Biochemist: The target is an HTH araC/xylS-type domain-containing protein: MRRVLAYIEEHLADDIAVADLANVACLSIFHFTRAFAATMGVPPHRYVSQRRLENAKAMIAAGRASLSEIALDCQFSSQSSFTRAFRRAVGMTPAEYRETLR

The starting nanobody, numbered sequentially, is: QVQLVESGGGLVQPGGSLRLSCAASGSVSSIALMGWYRQAPGEQRESVASMTSGGRTDYADSVKGRFTISRDNAKNTVALQMNSLKPEDTAVYYCHAILQFGGLFDEYWGQGTQVTVSS

A model of the two together, with the target as the first chain:
Amino acid sequence: MRRVLAYIEEHLADDIAVADLANVACLSIFHFTRAFAATMGVPPHRYVSQRRLENAKAMIAAGRASLSEIALDCQFSSQSSFTRAFRRAVGMTPAEYRETLR
Amino acid sequence: QVQLVESGGGLVQPGGSLRLSCAASGSVSSIALMGWYRQAPGEQRESVASMTSGGRTDYADSVKGRFTISRDNAKNTVALQMNSLKPEDTAVYYCHAILQFGGLFDEYWGQGTQVTVSS
Repeated sequence: MRRVLAYIEEHLADDIAVADLANVACLSIFHFTRAFAATMGVPPHRYVSQRRLENAKAMIAAGRASLSEIALDCQFSSQSSFTRAFRRAVGMTPAEYRETLR
Repeated sequence: QVQLVESGGGLVQPGGSLRLSCAASGSVSSIALMGWYRQAPGEQRESVASMTSGGRTDYADSVKGRFTISRDNAKNTVALQMNSLKPEDTAVYYCHAILQFGGLFDEYWGQGTQVTVSS
């Protein structure tokens, strides 16, 4: 699992295919998913999304990047699609989240 | 909104066959993975078969050689051909999908379809 976690952290701003994670672990998708969930408490795809959202929140808090730059970092082609997905996952828009931090 | 709709369950004799189908509908973006899980009464839900967007398949050891997953990309549909069915295959079968929206993934489950193999 350590190699998979390192791979995820190194590629948070890049595309991560489900098959790539299983290949890094040298396991079938089912064996990898079960082992990852047993170790981490969540399935791999959810872990990736959580890490990317945590990174986006950190970038918002830092205040140096625009929302469009943060959207690209999270693998979204537009700020509007990022805003929609962020709101769905977090319960508020990125701009609203920024306001909570002042 | 995304919905997963299963069909094809039912009652069959040992040694028989069934074909399950699952269609993803609604605001479907990119499908990272589709597949099937099952749960027998009093047991934990277990994986059965899956297929990635690239066509890579994976099967539980208990069903290898008997079950085949296939996909129709044009219809966002996967099917599970279940041959040589055994009483141990009796369970509720759930369609499962992981969709990708940009860099974020969402997980979806069907409502389940009953498969009963009478002995």

Structural biologist: The structures and binding changes we discuss are computed predictions, not experimental observations.

Biochemist: Does the nanobody's E107T mutant bind less well than our reference, the starting design?

Structural biologist: Yes, it is predicted to bind far less well. E107, in CDR3, forms a salt bridge with target R46. With the shorter, uncharged threonine there is no reliable binding pose, which suggests that the charge pair matters.

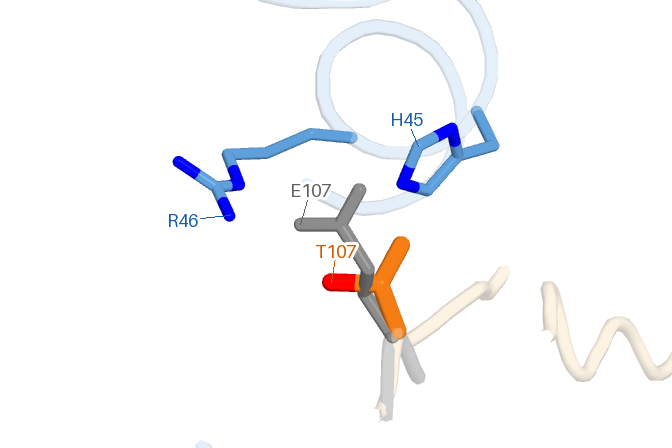
E107T is overlaid on the earlier pose near target H45 and R46, with the old side chain gray, the new one orange and target residues blue. These views use one predicted model apiece and draw its polar contacts as dashes; the discussion ignores those that don't recur across predictions.

Biochemist: How would Y59K, G103L and Y108N change engagement with the target?

Structural biologist: They sharply weaken predicted engagement, leaving no convincing complex. In the reference, binder Y59 grazes target F30, Y108 has no stable contact, and the G103 backbone hydrogen-bonds to target R52 and C74. Leucine might crowd that close approach, but any of the three mutations could be responsible.

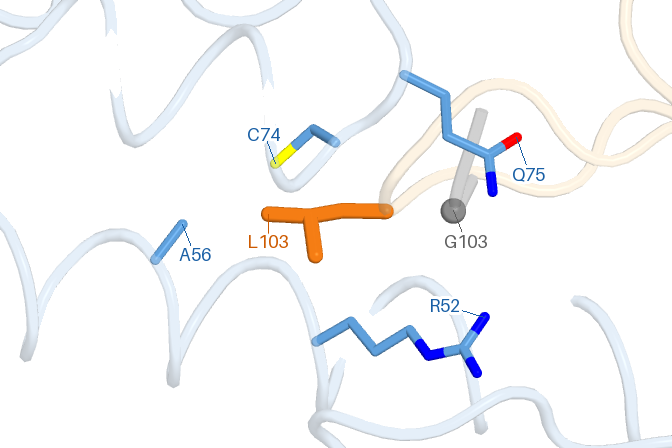
G103L is shown with target R52, A56, C74 and Q75.

Biochemist: Is F101D with E107D worth synthesizing for tighter binding?

Structural biologist: Likely yes: predicted binding improves, and this becomes the reference. F101 only brushes target F76 and R88, whereas D101 forms a salt bridge with R88. D107 keeps the bridge to target R46 and adds packing and a hydrogen bond with H45. Both aspartates seem suited to these basic patches, though their contributions can't be separated.

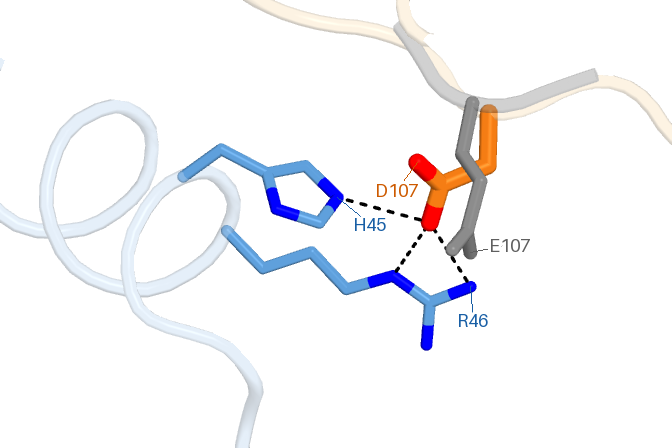
E107D is shown with target H45 and R46.

Biochemist: Does the mutant with S50V and G102I bind less well than the reference?

Structural biologist: Yes, far less well in the prediction, with no dependable pose. S50, in CDR2, rests against target F30, while G102 skims target C74, Q75 and F76. Branched side chains may not fit at one or both sites.

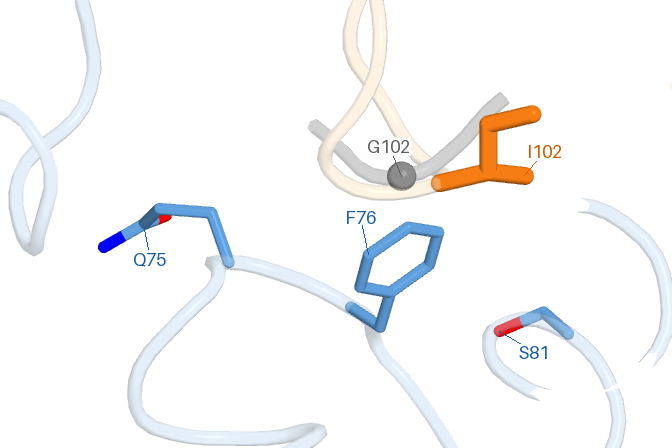
G102I is shown with target Q75, F76 and S81.

Biochemist: How would G103P change engagement?

Structural biologist: It weakens modelled engagement. Proline keeps the backbone hydrogen bond to target R52 and packs against R52, Q75 and F76, but the bond to the C74 backbone disappears. Proline has no amide hydrogen to donate, which may explain that loss.

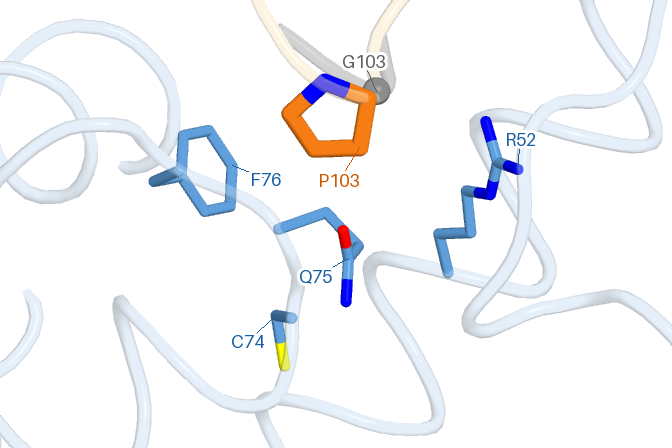
G103P is shown with target R52, C74, Q75 and F76.

Biochemist: Is a mutant combining A32S, G103P and D106W worth making?

Structural biologist: Likely yes: it is predicted to bind better, and becomes the reference. D106 has no lasting contact in the outgoing reference, while W106 lies against target A85, R88 and A89. Binder Y108 gains a hydrogen bond to target R88, although D101 loses its salt bridge and binder R56 lets go of target A19. P103 again trades the target C74 bond for packing against Q75 and F76, and position 32 has no firm contact either way. Since G103P alone hurts, tryptophan's broad ring plausibly drives the gain, but it isn't tested separately.

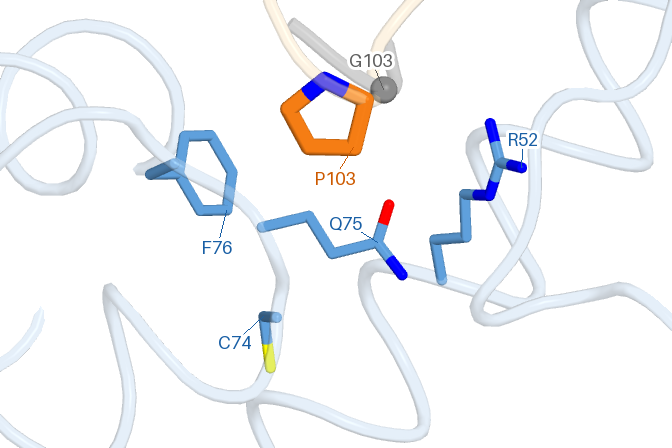
G103P in this combination is shown with target R52, C74, Q75 and F76.

Biochemist: Does R56F with F105Y bind less well than that reference?

Structural biologist: Yes, predicted binding falls steeply. R56 hydrogen-bonds to target N23 and the L27 backbone and leans on I29; phenylalanine keeps none of this. Y105 retains packing with target H45 and the backbone bond to S49, gains a hydrogen bond to the I16 backbone, and loses V48. Either mutation could be costly.

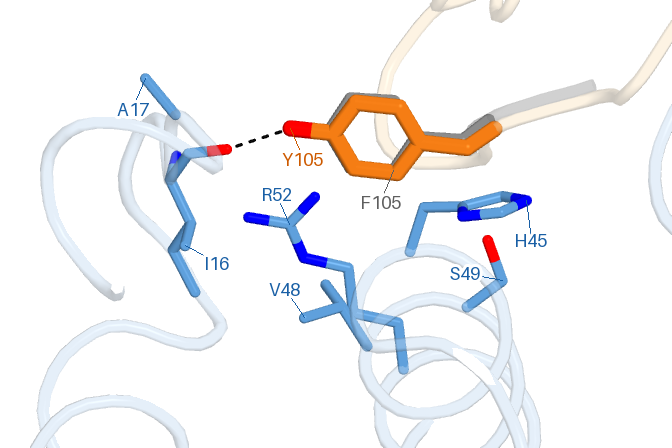
F105Y is shown with target I16, H45, V48 and S49.

Biochemist: What would S50G do to engagement?

Structural biologist: It strengthens predicted engagement and joins the reference. By this stage S50 has no persistent contact, and glycine only grazes target F30, so those contacts don't explain the gain. Removing the side chain may let neighboring residues settle around F30.

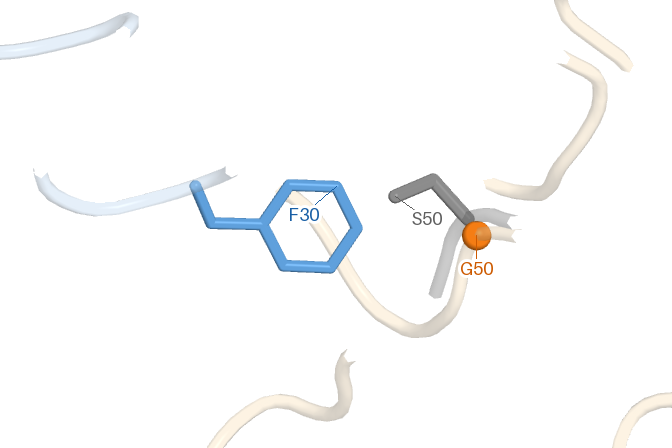
S50G is shown with target F30.

Biochemist: Is G54S with R56I worth synthesizing?

Structural biologist: Probably not; computed binding is about the same, so the reference stays. R56 hydrogen-bonds to target N23 and the A19 backbone and packs against I29, while isoleucine merely brushes A19 and I29. Position 54 has no stable contact before or after. The arginine's bonds appear dispensable here.

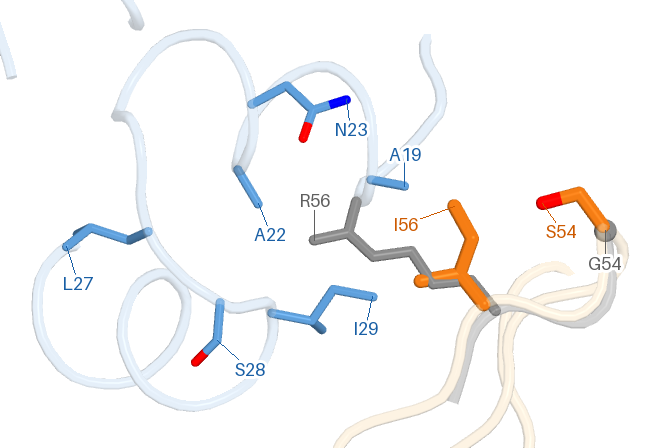
R56I and G54S are shown with target A19, N23, L27 and I29.

Biochemist: Does G54S alone bind less well than the reference?

Structural biologist: No, it is expected to bind about as well, and isn't kept. Neither glycine nor serine engages the target at this CDR2 position, so it is unlikely that G54S masks a large penalty from R56I.

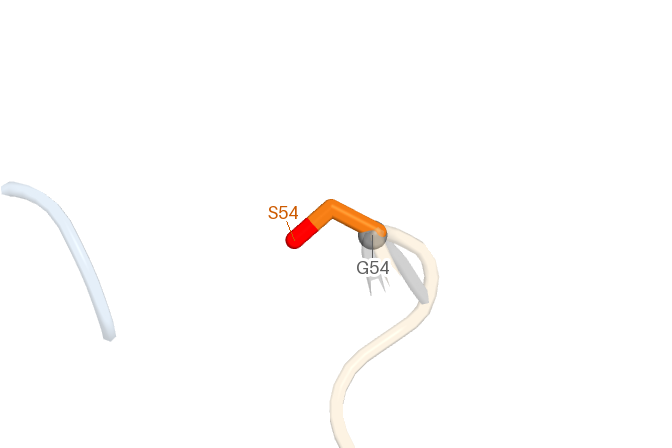
G54S is shown with no target residue close enough to draw.

Biochemist: How would S32H, G50Q and Q100D change engagement?

Structural biologist: They greatly weaken it in the prediction. In CDR1, histidine packs against target A17 and V18, where serine only skims V18. But position 50 loses its light touch on target F30, and position 100 its own on target D15 and R52. Glutamine may be too large at 50, or D100 may be repelled by D15; neither idea is tested alone.

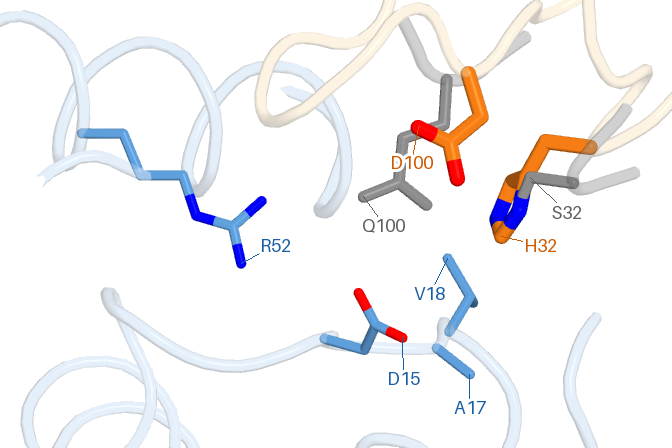
S32H and Q100D are shown with target D15, A17, V18 and R52.

Biochemist: Would R56S, W106V and Y108D together be worth making for tighter binding?

Structural biologist: No, predicted binding is much worse. S56 loses the arginine's contacts, V106 reaches target R88 but no longer A89, and D108 loses tyrosine's hydrogen bond to R88. Because R56I is tolerated, I suspect the smaller side chains around R88, though serine at 56 could also contribute.

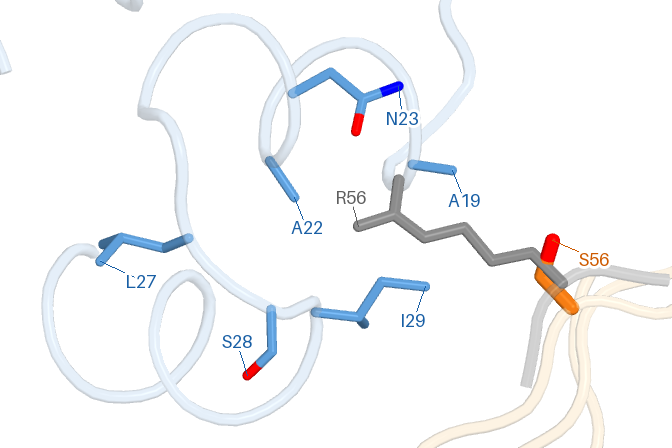
R56S is shown with target A19, N23, L27 and I29.

Biochemist: Does the mutant with S32N, F105L and D107N bind less well?

Structural biologist: Yes, it is modelled as far weaker, with no trustworthy pose. S32 hardly meets the target, but F105 and D107 both press against target H45. Leucine removes the aromatic ring that also meets V48, and asparagine removes the charge paired with R46. Either could undermine this patch.

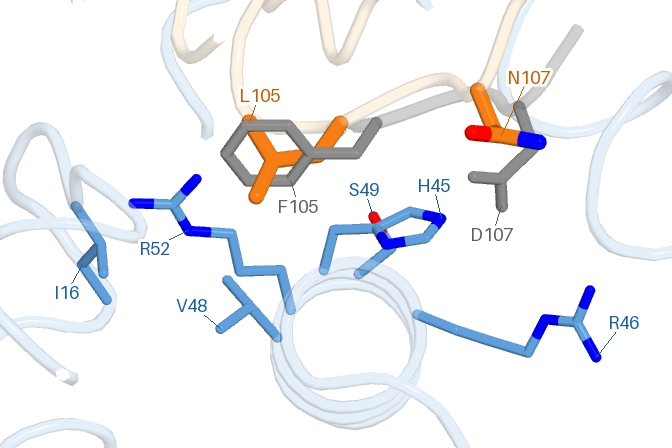
F105L and D107N are shown with target H45, R46, V48 and S49.

Biochemist: How would W106D with D107F affect engagement?

Structural biologist: Predicted engagement drops sharply, and no credible complex emerges. The mutations remove the ring lying on target R88 and A89 and the acid serving H45 and R46. Having an aromatic and an acid in the loop apparently isn't enough when their order is reversed.

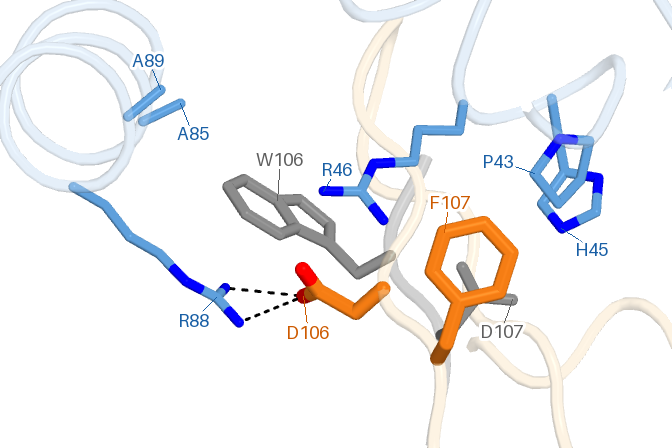
D107F and W106D are shown with target H45, R46, R88 and A89.

Biochemist: Is D107Y alone worth synthesizing?

Structural biologist: No, it is expected to bind far worse, and can't be placed reliably on the target. Tyrosine is bulky and cannot replace aspartate's salt bridge to target R46. Together with E107T, this points to a need for negative charge at 107.

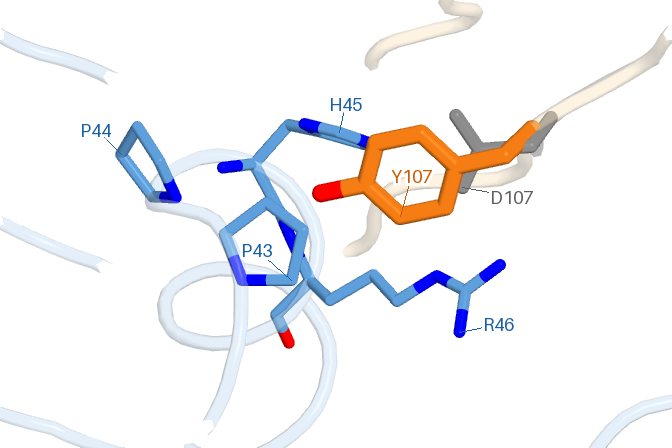
D107Y is overlaid on the earlier pose near target P43, P44, H45 and R46.

Biochemist: Does combining G50S, W106D and D107E give weaker binding than the reference?

Structural biologist: Yes, much weaker predicted binding, despite some new contacts. S50 packs against target F30, P103 against target R52, and D106 forms a salt bridge with target R88. However, the tryptophan packing and binder Y108's hydrogen bond vanish. E107 still touches target H45 but lacks the hydrogen bond and the R46 bridge, suggesting that the acid's reach matters as well as its charge.

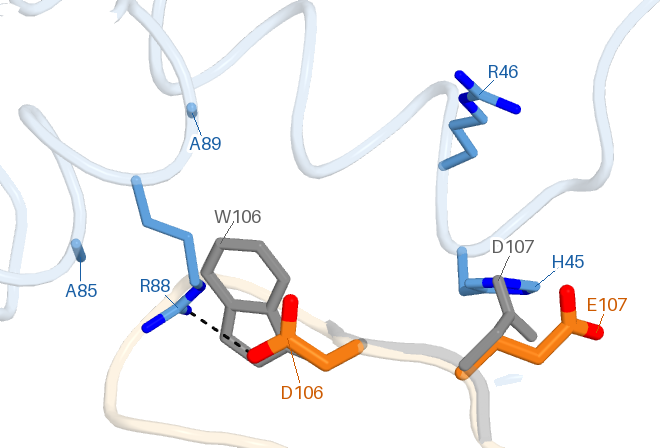
D107E and W106D are shown with target H45, R46, A85, R88 and A89.

Biochemist: Which design comes out best overall?

Structural biologist: The one carrying A32S, S50G, F101D, G103P, D106W and E107D. It has a confidently modelled interface and is predicted to bind far better than the start: QVQLVESGGGLVQPGGSLRLSCAASGSVSSISLMGWYRQAPGEQRESVAGMTSGGRTDYADSVKGRFTISRDNAKNTVALQMNSLKPEDTAVYYCHAILQDGPLFWDYWGQGTQVTVSS

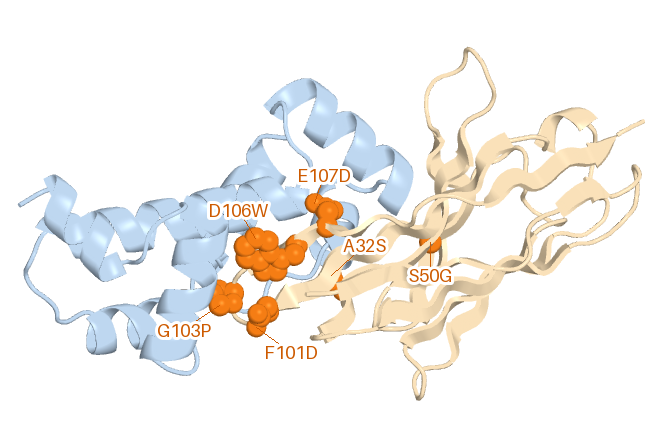
The final complex is shown with the target pale blue, the binder pale orange and side chains that differ from the start as orange spheres.

Biochemist: So what does this target want from a binder?

Structural biologist: The predictions favor an interface carried mainly by CDR3. The clearest preference is an acid at 107, apparently best as aspartate, facing target H45 and R46. Aromatics at 105, 106 and 108 also look favorable, though that evidence comes from combined mutations: phenylalanine against target H45 and V48, tryptophan over R88 and A89, and tyrosine hydrogen-bonding to R88.

Binder L104 adds packing against target S49, L53 and F76, and I98 against H45. Binder S47 and D58 meet target F30, with D58 also hydrogen-bonding along target residues 28 to 30. Those binder positions are never varied, so their preferences remain open.

Glycine is favored at 50, while 54 and 56 tolerate some change. The predictions argue against removing the charge at 107 or introducing proline at 103 by itself and, less certainly, against adding bulk at 50 or 102 or shrinking the CDR3 aromatics.